The target is protein-glutamine glutaminase from Massilia, possibly a single domain of it.

Target sequence: MNTHSMNHTSHVLTGQMQIGQGEQVLTALLGSCVGIGIIWRKQRRCGLAHCFLPEGIETGEDSARYVSAAVPRLLAAMGVRREQYDEVDVVIAGGARMLNLRTHDGAVGARNIAAARSQISLRGLQVAFQDVGGSQGRRLSIDCDRQTFSVVRIQSAQREQMVAA

Starting nanobody, numbered sequentially along the chain: QVQLVESGGGVVQAGGSLRLSCAASGSTDGIYRMAWYRQAPGNVRRLVAAIRVGNGRTNYEDSVRGRFTISRDNAENTVSLQMNSLKPEDTAIYYCNVYSLLIRQGASEESWGQGTQVTVSS

In silico complex, binder last:
Amino acid sequence: MNTHSMNHTSHVLTGQMQIGQGEQVLTALLGSCVGIGIIWRKQRRCGLAHCFLPEGIETGEDSARYVSAAVPRLLAAMGVRREQYDEVDVVIAGGARMLNLRTHDGAVGARNIAAARSQISLRGLQVAFQDVGGSQGRRLSIDCDRQTFSVVRIQSAQREQMVAA
Amino acid sequence: QVQLVESGGGVVQAGGSLRLSCAASGSTDGIYRMAWYRQAPGNVRRLVAAIRVGNGRTNYEDSVRGRFTISRDNAENTVSLQMNSLKPEDTAIYYCNVYSLLIRQGASEESWGQGTQVTVSS
């Protein structure tokens, strides 16, 4: 009997990043946060960063709070050297506008998306797919064994925001 | 769904050449990447060569660079692998592989051929 459906799912929490290989699935629930997935098909390795602020200096090990630091840090953690940047594909999801606004939080999603695009463009990375903005939360999942992704819109960004607070 | 039909495998002397071909049919609109992988006995399946549909960019395993050439016929969704200067180490089952973007579903899909044997005798 085939048991490939028993892949191990790892939840990449807000401000974290993880690397996957083999029968591992990386997943992140995204409201105004941006999820940055990197798939390296040649080595059958994947990575997922779950960022909530656009720019900053990252000092924590395995931390991915800031989009601007997370892209180079995720590539490095996956072992992708600069001459191999054309071997990976990027998936971007999240960055929704939260409808229950506070004074300055309503635009953070858009700024996260802009930061992600800027960092990816700076490095000449190929974006295979993106599902960003709007008002819906998403779940980004990367199946490291199959080297595939899935982005699913979820019931409500309000529910995700309440849980993440 | 994408269906893949492979051809061109066989037995060849070291130093010889073979050309593998793979035709993709079915739901081909989302094809993003076409590739050849190979699996030698007792080993994992490994990338040999790949080509991106959108920009034609190719990628090769180091051991075949300069000897193998991947190419795609844009009109027919056919990918080929020209294998020159074959070595006994190239003996393997060669698999056609297609990676498709399912944009309306927010997902991607990987499809495989059944494989074709290449045997290089010394």
């Amino acid at each position: 009997m085939n048991t490939h459906s028993m892949n191990h799912t790892s939840h990449v929490l807000t401000g974290q990043m993880q690397i996957g290989q083999g029968e591992q699935v990386l997943t992140a629930l995204l409201g105004s946060c941006v999820g940055i997935g990197i798939i390296w098909r040649k080595q059958r390795r994947c990575g997922l960063a779950h960022c909530f602020l656009p720019e900053g200096i990252e000092t924590g090990e395995d931390s991915a709070r800031y989009v601007s630091a997370a892209v180079p840090r995720l590539l490095a953690a996956m072992g992708v050297r600069r001459e191999q940047y054309d071997e990976v594909d990027v998936v971007i999801a999240g960055g929704a506008r939260m409808l229950n606004l506070r004074t300055h939080d309503g635009a953070v999603g858009a700024r996260n998306i802009a930061a992600a695009r800027s960092q990816i463009s700076l490095r000449g990375l190929q974006v295979a797919f993106q599902d960003v903005g709007g008002s819906q939360g998403r779940r980004l999942s990367i199946d490291c064994d199959r080297q595939t992704f899935s982005v699913v819109r979820i019931q409500s960004a309000q529910r995700e925001q309440m849980v993440a607070a | 769904q994408v269906q893949l039909v492979e051809s061109g495998g066989g037995v060849v002397q070291a130093g010889g050449s073979l050309r593998l071909s793979c035709a993709a049919s079915g739901s081909t609109d989302g094809i993003y990447r076409m590739a050849w992988y190979r699996q030698a006995p007792g080993n994992v399946r490994r990338l040999v060569a790949a080509i991106r549909v959108g920009n034609g960019r190719t990628n090769y395993e180091d051991s075949v660079r300069g000897r193998f050439t991947i190419s795609r016929d844009n009109a027919e969704n056919t990918v080929s692998l020209q294998m020159n200067s074959l070595k006994p180490e190239d003996t393997a089952i060669y698999y056609c592989n297609v990676y498709s973007l399912l944009i309306r579903q927010g997902a991607s899909e990987e499809s495989w051929g059944q494989g074709t044997q290449v045997t290089v005798s010394s």

Structures and outcomes here are computed rather than measured, with each effect resting on how a model rates the predicted interface.

The first variant carries Y99L, in the binder's CDR3, and its predicted binding is diminished. The tyrosine hydrogen-bonds to the target's R41 and the backbone of Q147, and lies against R41 and T148. Leucine, with no ring or hydroxyl, keeps only a contact with R41. Elsewhere, binder D62 gains a salt bridge to target K42, but binder Y32 and E110 lose hold of target D89 and R44, so the cost may extend beyond one side chain.

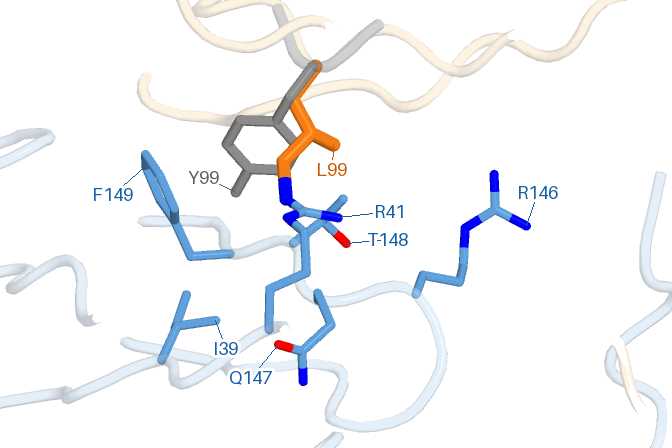
Y99L near target R41, Q147 and T148, with the old side chain in gray, the new one in orange and target residues in blue. Each close-up shows one of several predicted models, with close polar atoms joined by dashes; the description keeps to bonds found in a majority of the models.

When R57A is modeled in CDR2, the complex is essentially unaffected. Alanine gives up the arginine's salt bridge to target D86, while binder Y32 parts from target D89 and binder Y99 loses its bond to the Q147 backbone. The salt bridge appears dispensable, perhaps because water can satisfy the separated charges. The starting design remains the running best.

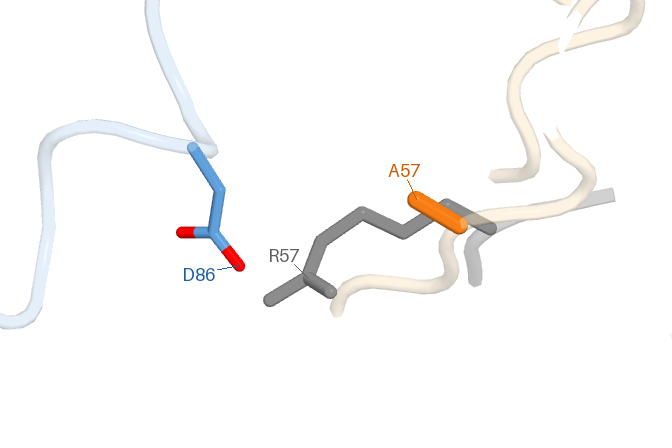
R57A beside target D86.

For Y99S+S108F, both in CDR3, the predicted verdict is strongly detrimental. Serine removes the ring at 99, and phenylalanine adds bulk where binder S108 nestles against target F149 and hydrogen-bonds to its backbone. The model cannot place this variant reliably, so its new contacts are unknown, and the blame cannot be divided between the substitutions.

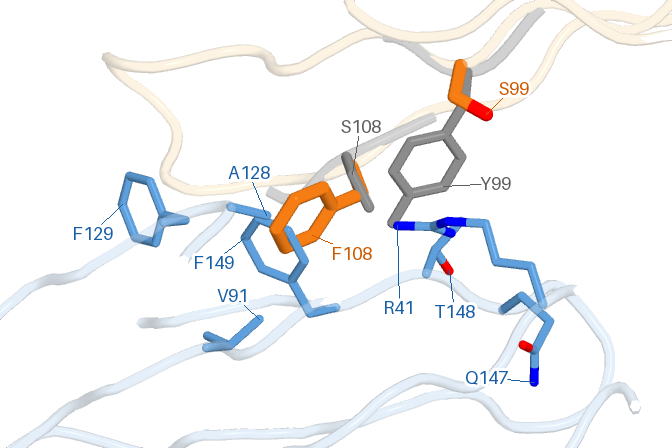
Y99S+S108F overlaid on the running best's pose, with target R41, Q147, T148 and F149.

The G106D variant is predicted to leave the binder far less able to bind. This CDR3 glycine forms a backbone-to-backbone hydrogen bond with V151, in a target strand. No dependable pose emerges with aspartate. Its negative charge may be unwelcome near target D131, although that remains an inference.

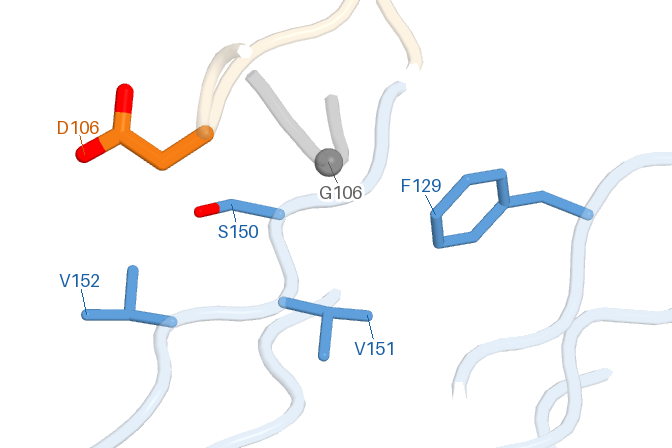
G106D overlaid on the running best's pose, with target F129, S150 and V151.

What is modeled next is E110D, and it appears to impair binding severely. The CDR3 glutamate forms a salt bridge with target R44, and aspartate offers the same charge on a shorter arm. With the binder's placement now uncertain, no contacts explain the size of the loss. Even a conservative substitution can upset a prediction.

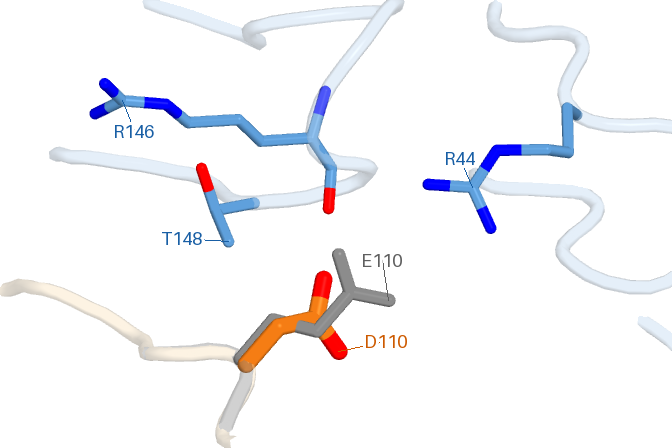
E110D overlaid on the running best's pose, with target R44, R146 and T148.

With Y99W, predicted binding is greatly diminished. Tryptophan keeps an aromatic surface but is larger and lacks the hydroxyl that tyrosine can offer target R41. The model finds no trustworthy arrangement, so we can only suspect that the starting design accommodates the bigger ring poorly.

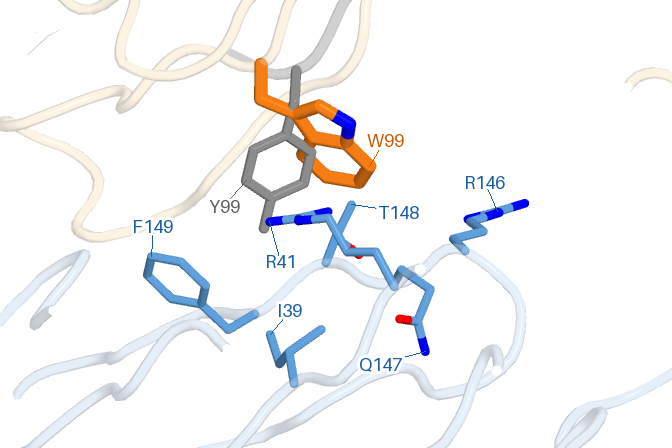
Y99W among target I39, R41, Q147 and F149.

When D29S+A107S is modeled, the complex is about as stable as before. Position 29, in CDR1, makes no lasting contact with the target as either residue. In CDR3, A107 only grazes target F149 and S150, while serine settles against S150. That closer contact brings no evident gain, and neither substitution is kept from this variant.

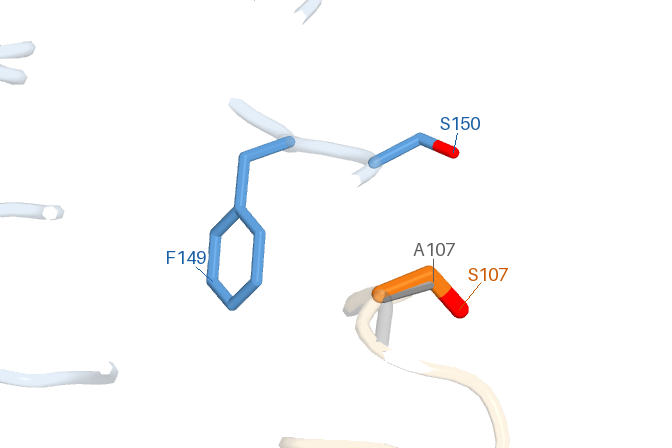
A107S beside target F149 and S150.

For L101I, in CDR3, the computed verdict is beneficial. Leucine rests against target F149, whereas isoleucine reaches both F149 and F129. The two side chains are equally large and similarly hydrophobic, but isoleucine branches closer to the backbone, a shape that may fit these aromatic rings better. This variant becomes the running best.

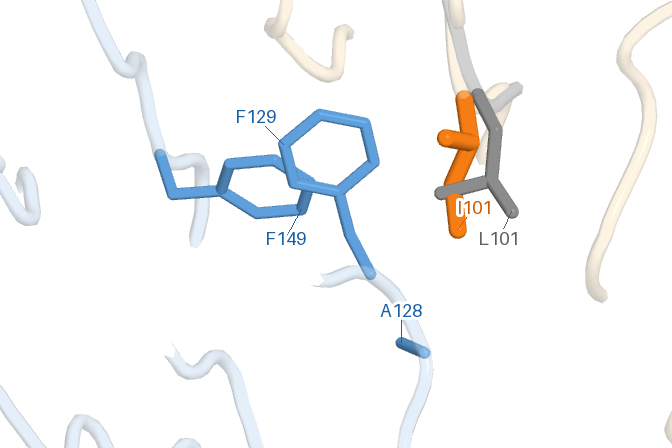
L101I with target A128, F129 and F149.

The Y32L variant is expected to leave the binder much less able to bind. This CDR1 tyrosine hydrogen-bonds to target D89 and lies against D89 and A128; leucine retains only A128. Binder R52 also trades its bonds to the backbone of target D86 and V88 for a hydrogen bond to Q126. The tyrosine may therefore help organize this whole patch.

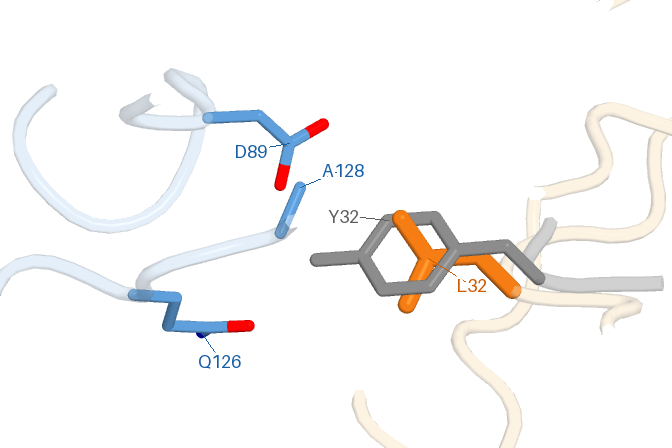
Y32L with target D89, Q126 and A128.

Here we model Y32R, and it appears to impair binding greatly. Arginine could in principle pair with target D89, yet it makes no stable contact at all. Binder Y99 also loses its bond to the Q147 backbone, while binder R57 comes to lie against target D86. Since R57A lost the Y32–D89 bond without evident cost, the results at 32 suggest that the ring's shape matters beyond that bond.

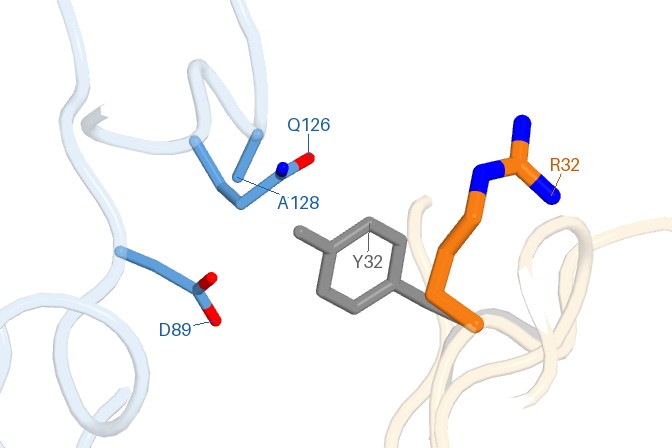
Y32R with target D89, Q126 and A128.

With G106R+A107S, predicted binding is enhanced. Arginine keeps the backbone hydrogen bond to target V151, lays its long side chain along F129, V151 and R153, and forms a salt bridge with D131, despite the like charge of R153 nearby. Position 107 touches target S150 as either alanine or serine. The new contacts come from the arginine, but it is never tried alone, so the gain belongs to the pair. Both join L101I in the running best.

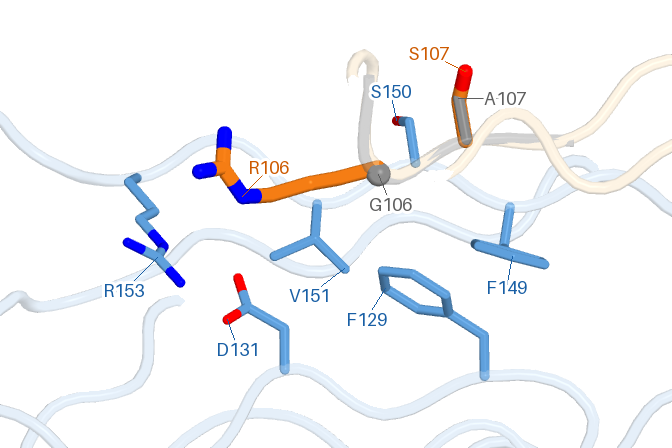
G106R+A107S with target F129, D131, S150, V151 and R153.

When Y99W is modeled on this running best, the complex is largely unaffected. Tryptophan loses the hydrogen bond to target R41 and the packing against Q147 and T148, but keeps the Q147 backbone bond and spreads across I39, R41, D89, A128 and F149. The same substitution was very costly in the starting design, so the altered CDR3 may now hold the pose well enough to tolerate it. More contact yields no advantage, and tyrosine stays.

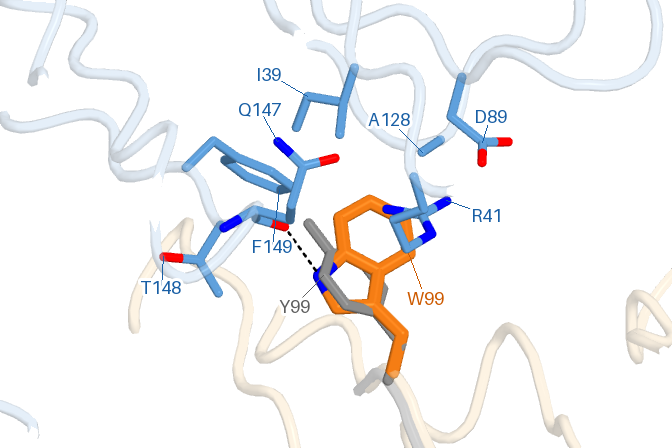
Y99W among target I39, R41, D89, A128 and F149.

For Y99R, the predicted verdict is heavily detrimental. Arginine preserves the Q147 backbone bond and still lies against target R41 and Q147, but it loses T148 and replaces the hydrogen bond to R41 with a neighboring positive charge. Binder I101 gains contact with target A128 and F129, while framework L47 leaves target K42. Repulsion and the missing aromatic ring are both plausible causes.

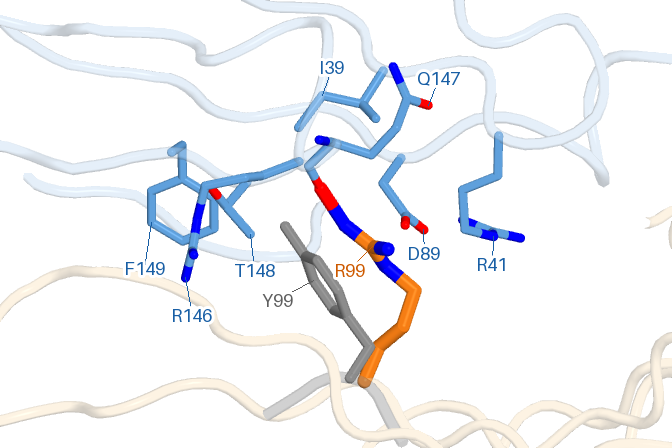
Y99R with target R41, D89, Q147 and T148.

The E110T variant is predicted to leave the binder better able to bind. Threonine abandons the salt bridge to target R44 and only brushes R146 and T148, so the contacts do not explain the gain. Its branched side chain favors extended backbones and might steady this end of CDR3. The result also cautions against blaming the E110D loss, seen in the starting design, simply on a broken salt bridge. E110T enters the running best.

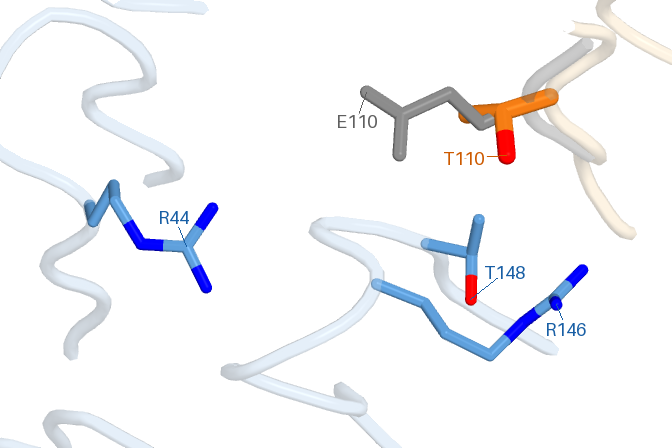
E110T with target R44, R146 and T148.

The substitution modeled now is S108R, and it appears to impair binding drastically. Serine sits close against target F149, hydrogen-bonding to its backbone through both main chain and side chain. With arginine, the model settles on no credible pose. A long, charged residue probably cannot fit this tight spot, a reading consistent with the earlier variant containing S108F.

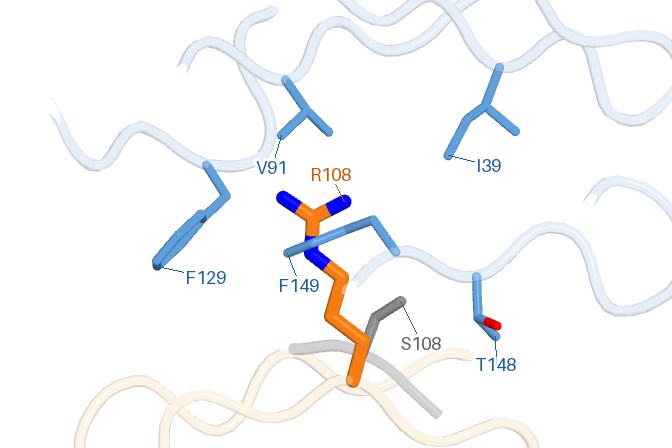
S108R overlaid on the running best's pose, with target I39, V91, F129 and F149.

With S107K, predicted binding is preserved. Lysine touches target S150 just as serine does, suggesting that this position has room for a long side chain. The neighboring binder R106 loses its salt bridge to target D131 without evident penalty, so that bridge may not be essential. Serine is retained.

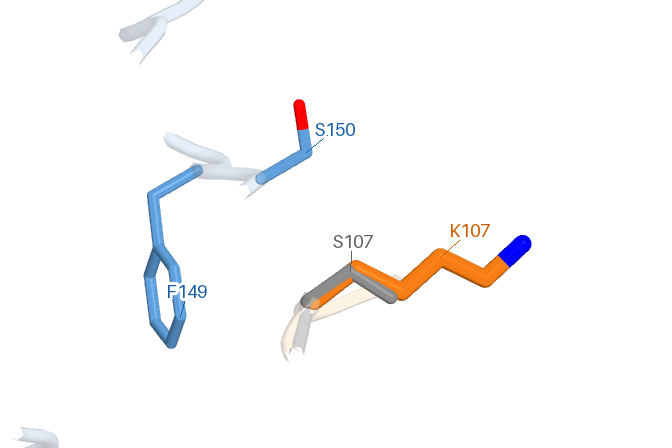
S107K beside target F149 and S150.

The best design overall is L101I+G106R+A107S+E110T, which has a confidently modeled interface and is predicted to bind far better than the starting nanobody.

Final sequence: QVQLVESGGGVVQAGGSLRLSCAASGSTDGIYRMAWYRQAPGNVRRLVAAIRVGNGRTNYEDSVRGRFTISRDNAENTVSLQMNSLKPEDTAIYYCNVYSILIRQRSSETSWGQGTQVTVSS

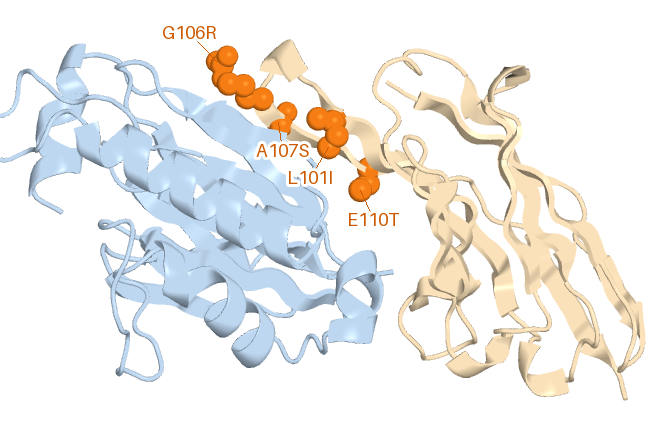
The whole final complex, with the target in pale blue, the binder in pale orange and side chains that differ from the start as orange spheres.

The predictions favor a binder whose CDR3 runs along the target strand from Q147 to V151, with backbone hydrogen bonds from binder positions 106 and 108. They favor a small serine at 108 and a branched hydrophobic isoleucine at 101, both against target F149. At 106 they favor arginine, reaching toward target F129 and D131, at least with serine at 107, a position that otherwise seems permissive. At 110 they prefer a neutral threonine to the glutamate that pairs with target R44.

Aromatic residues carry the neighboring surface. Tyrosine is favored at binder position 32, against target D89 and A128, where binder R52 also supplies polar contacts. It is likewise favored at 99, against target R41, with tryptophan tolerated only in the altered CDR3.

The substitutions to avoid, on these predictions, are leucine or arginine in place of either tyrosine, bulk at 108, and aspartate at 106 or 110. Salt bridges alone are a poor guide here, since those to target D86, R44 and D131 can each be lost without a predicted cost.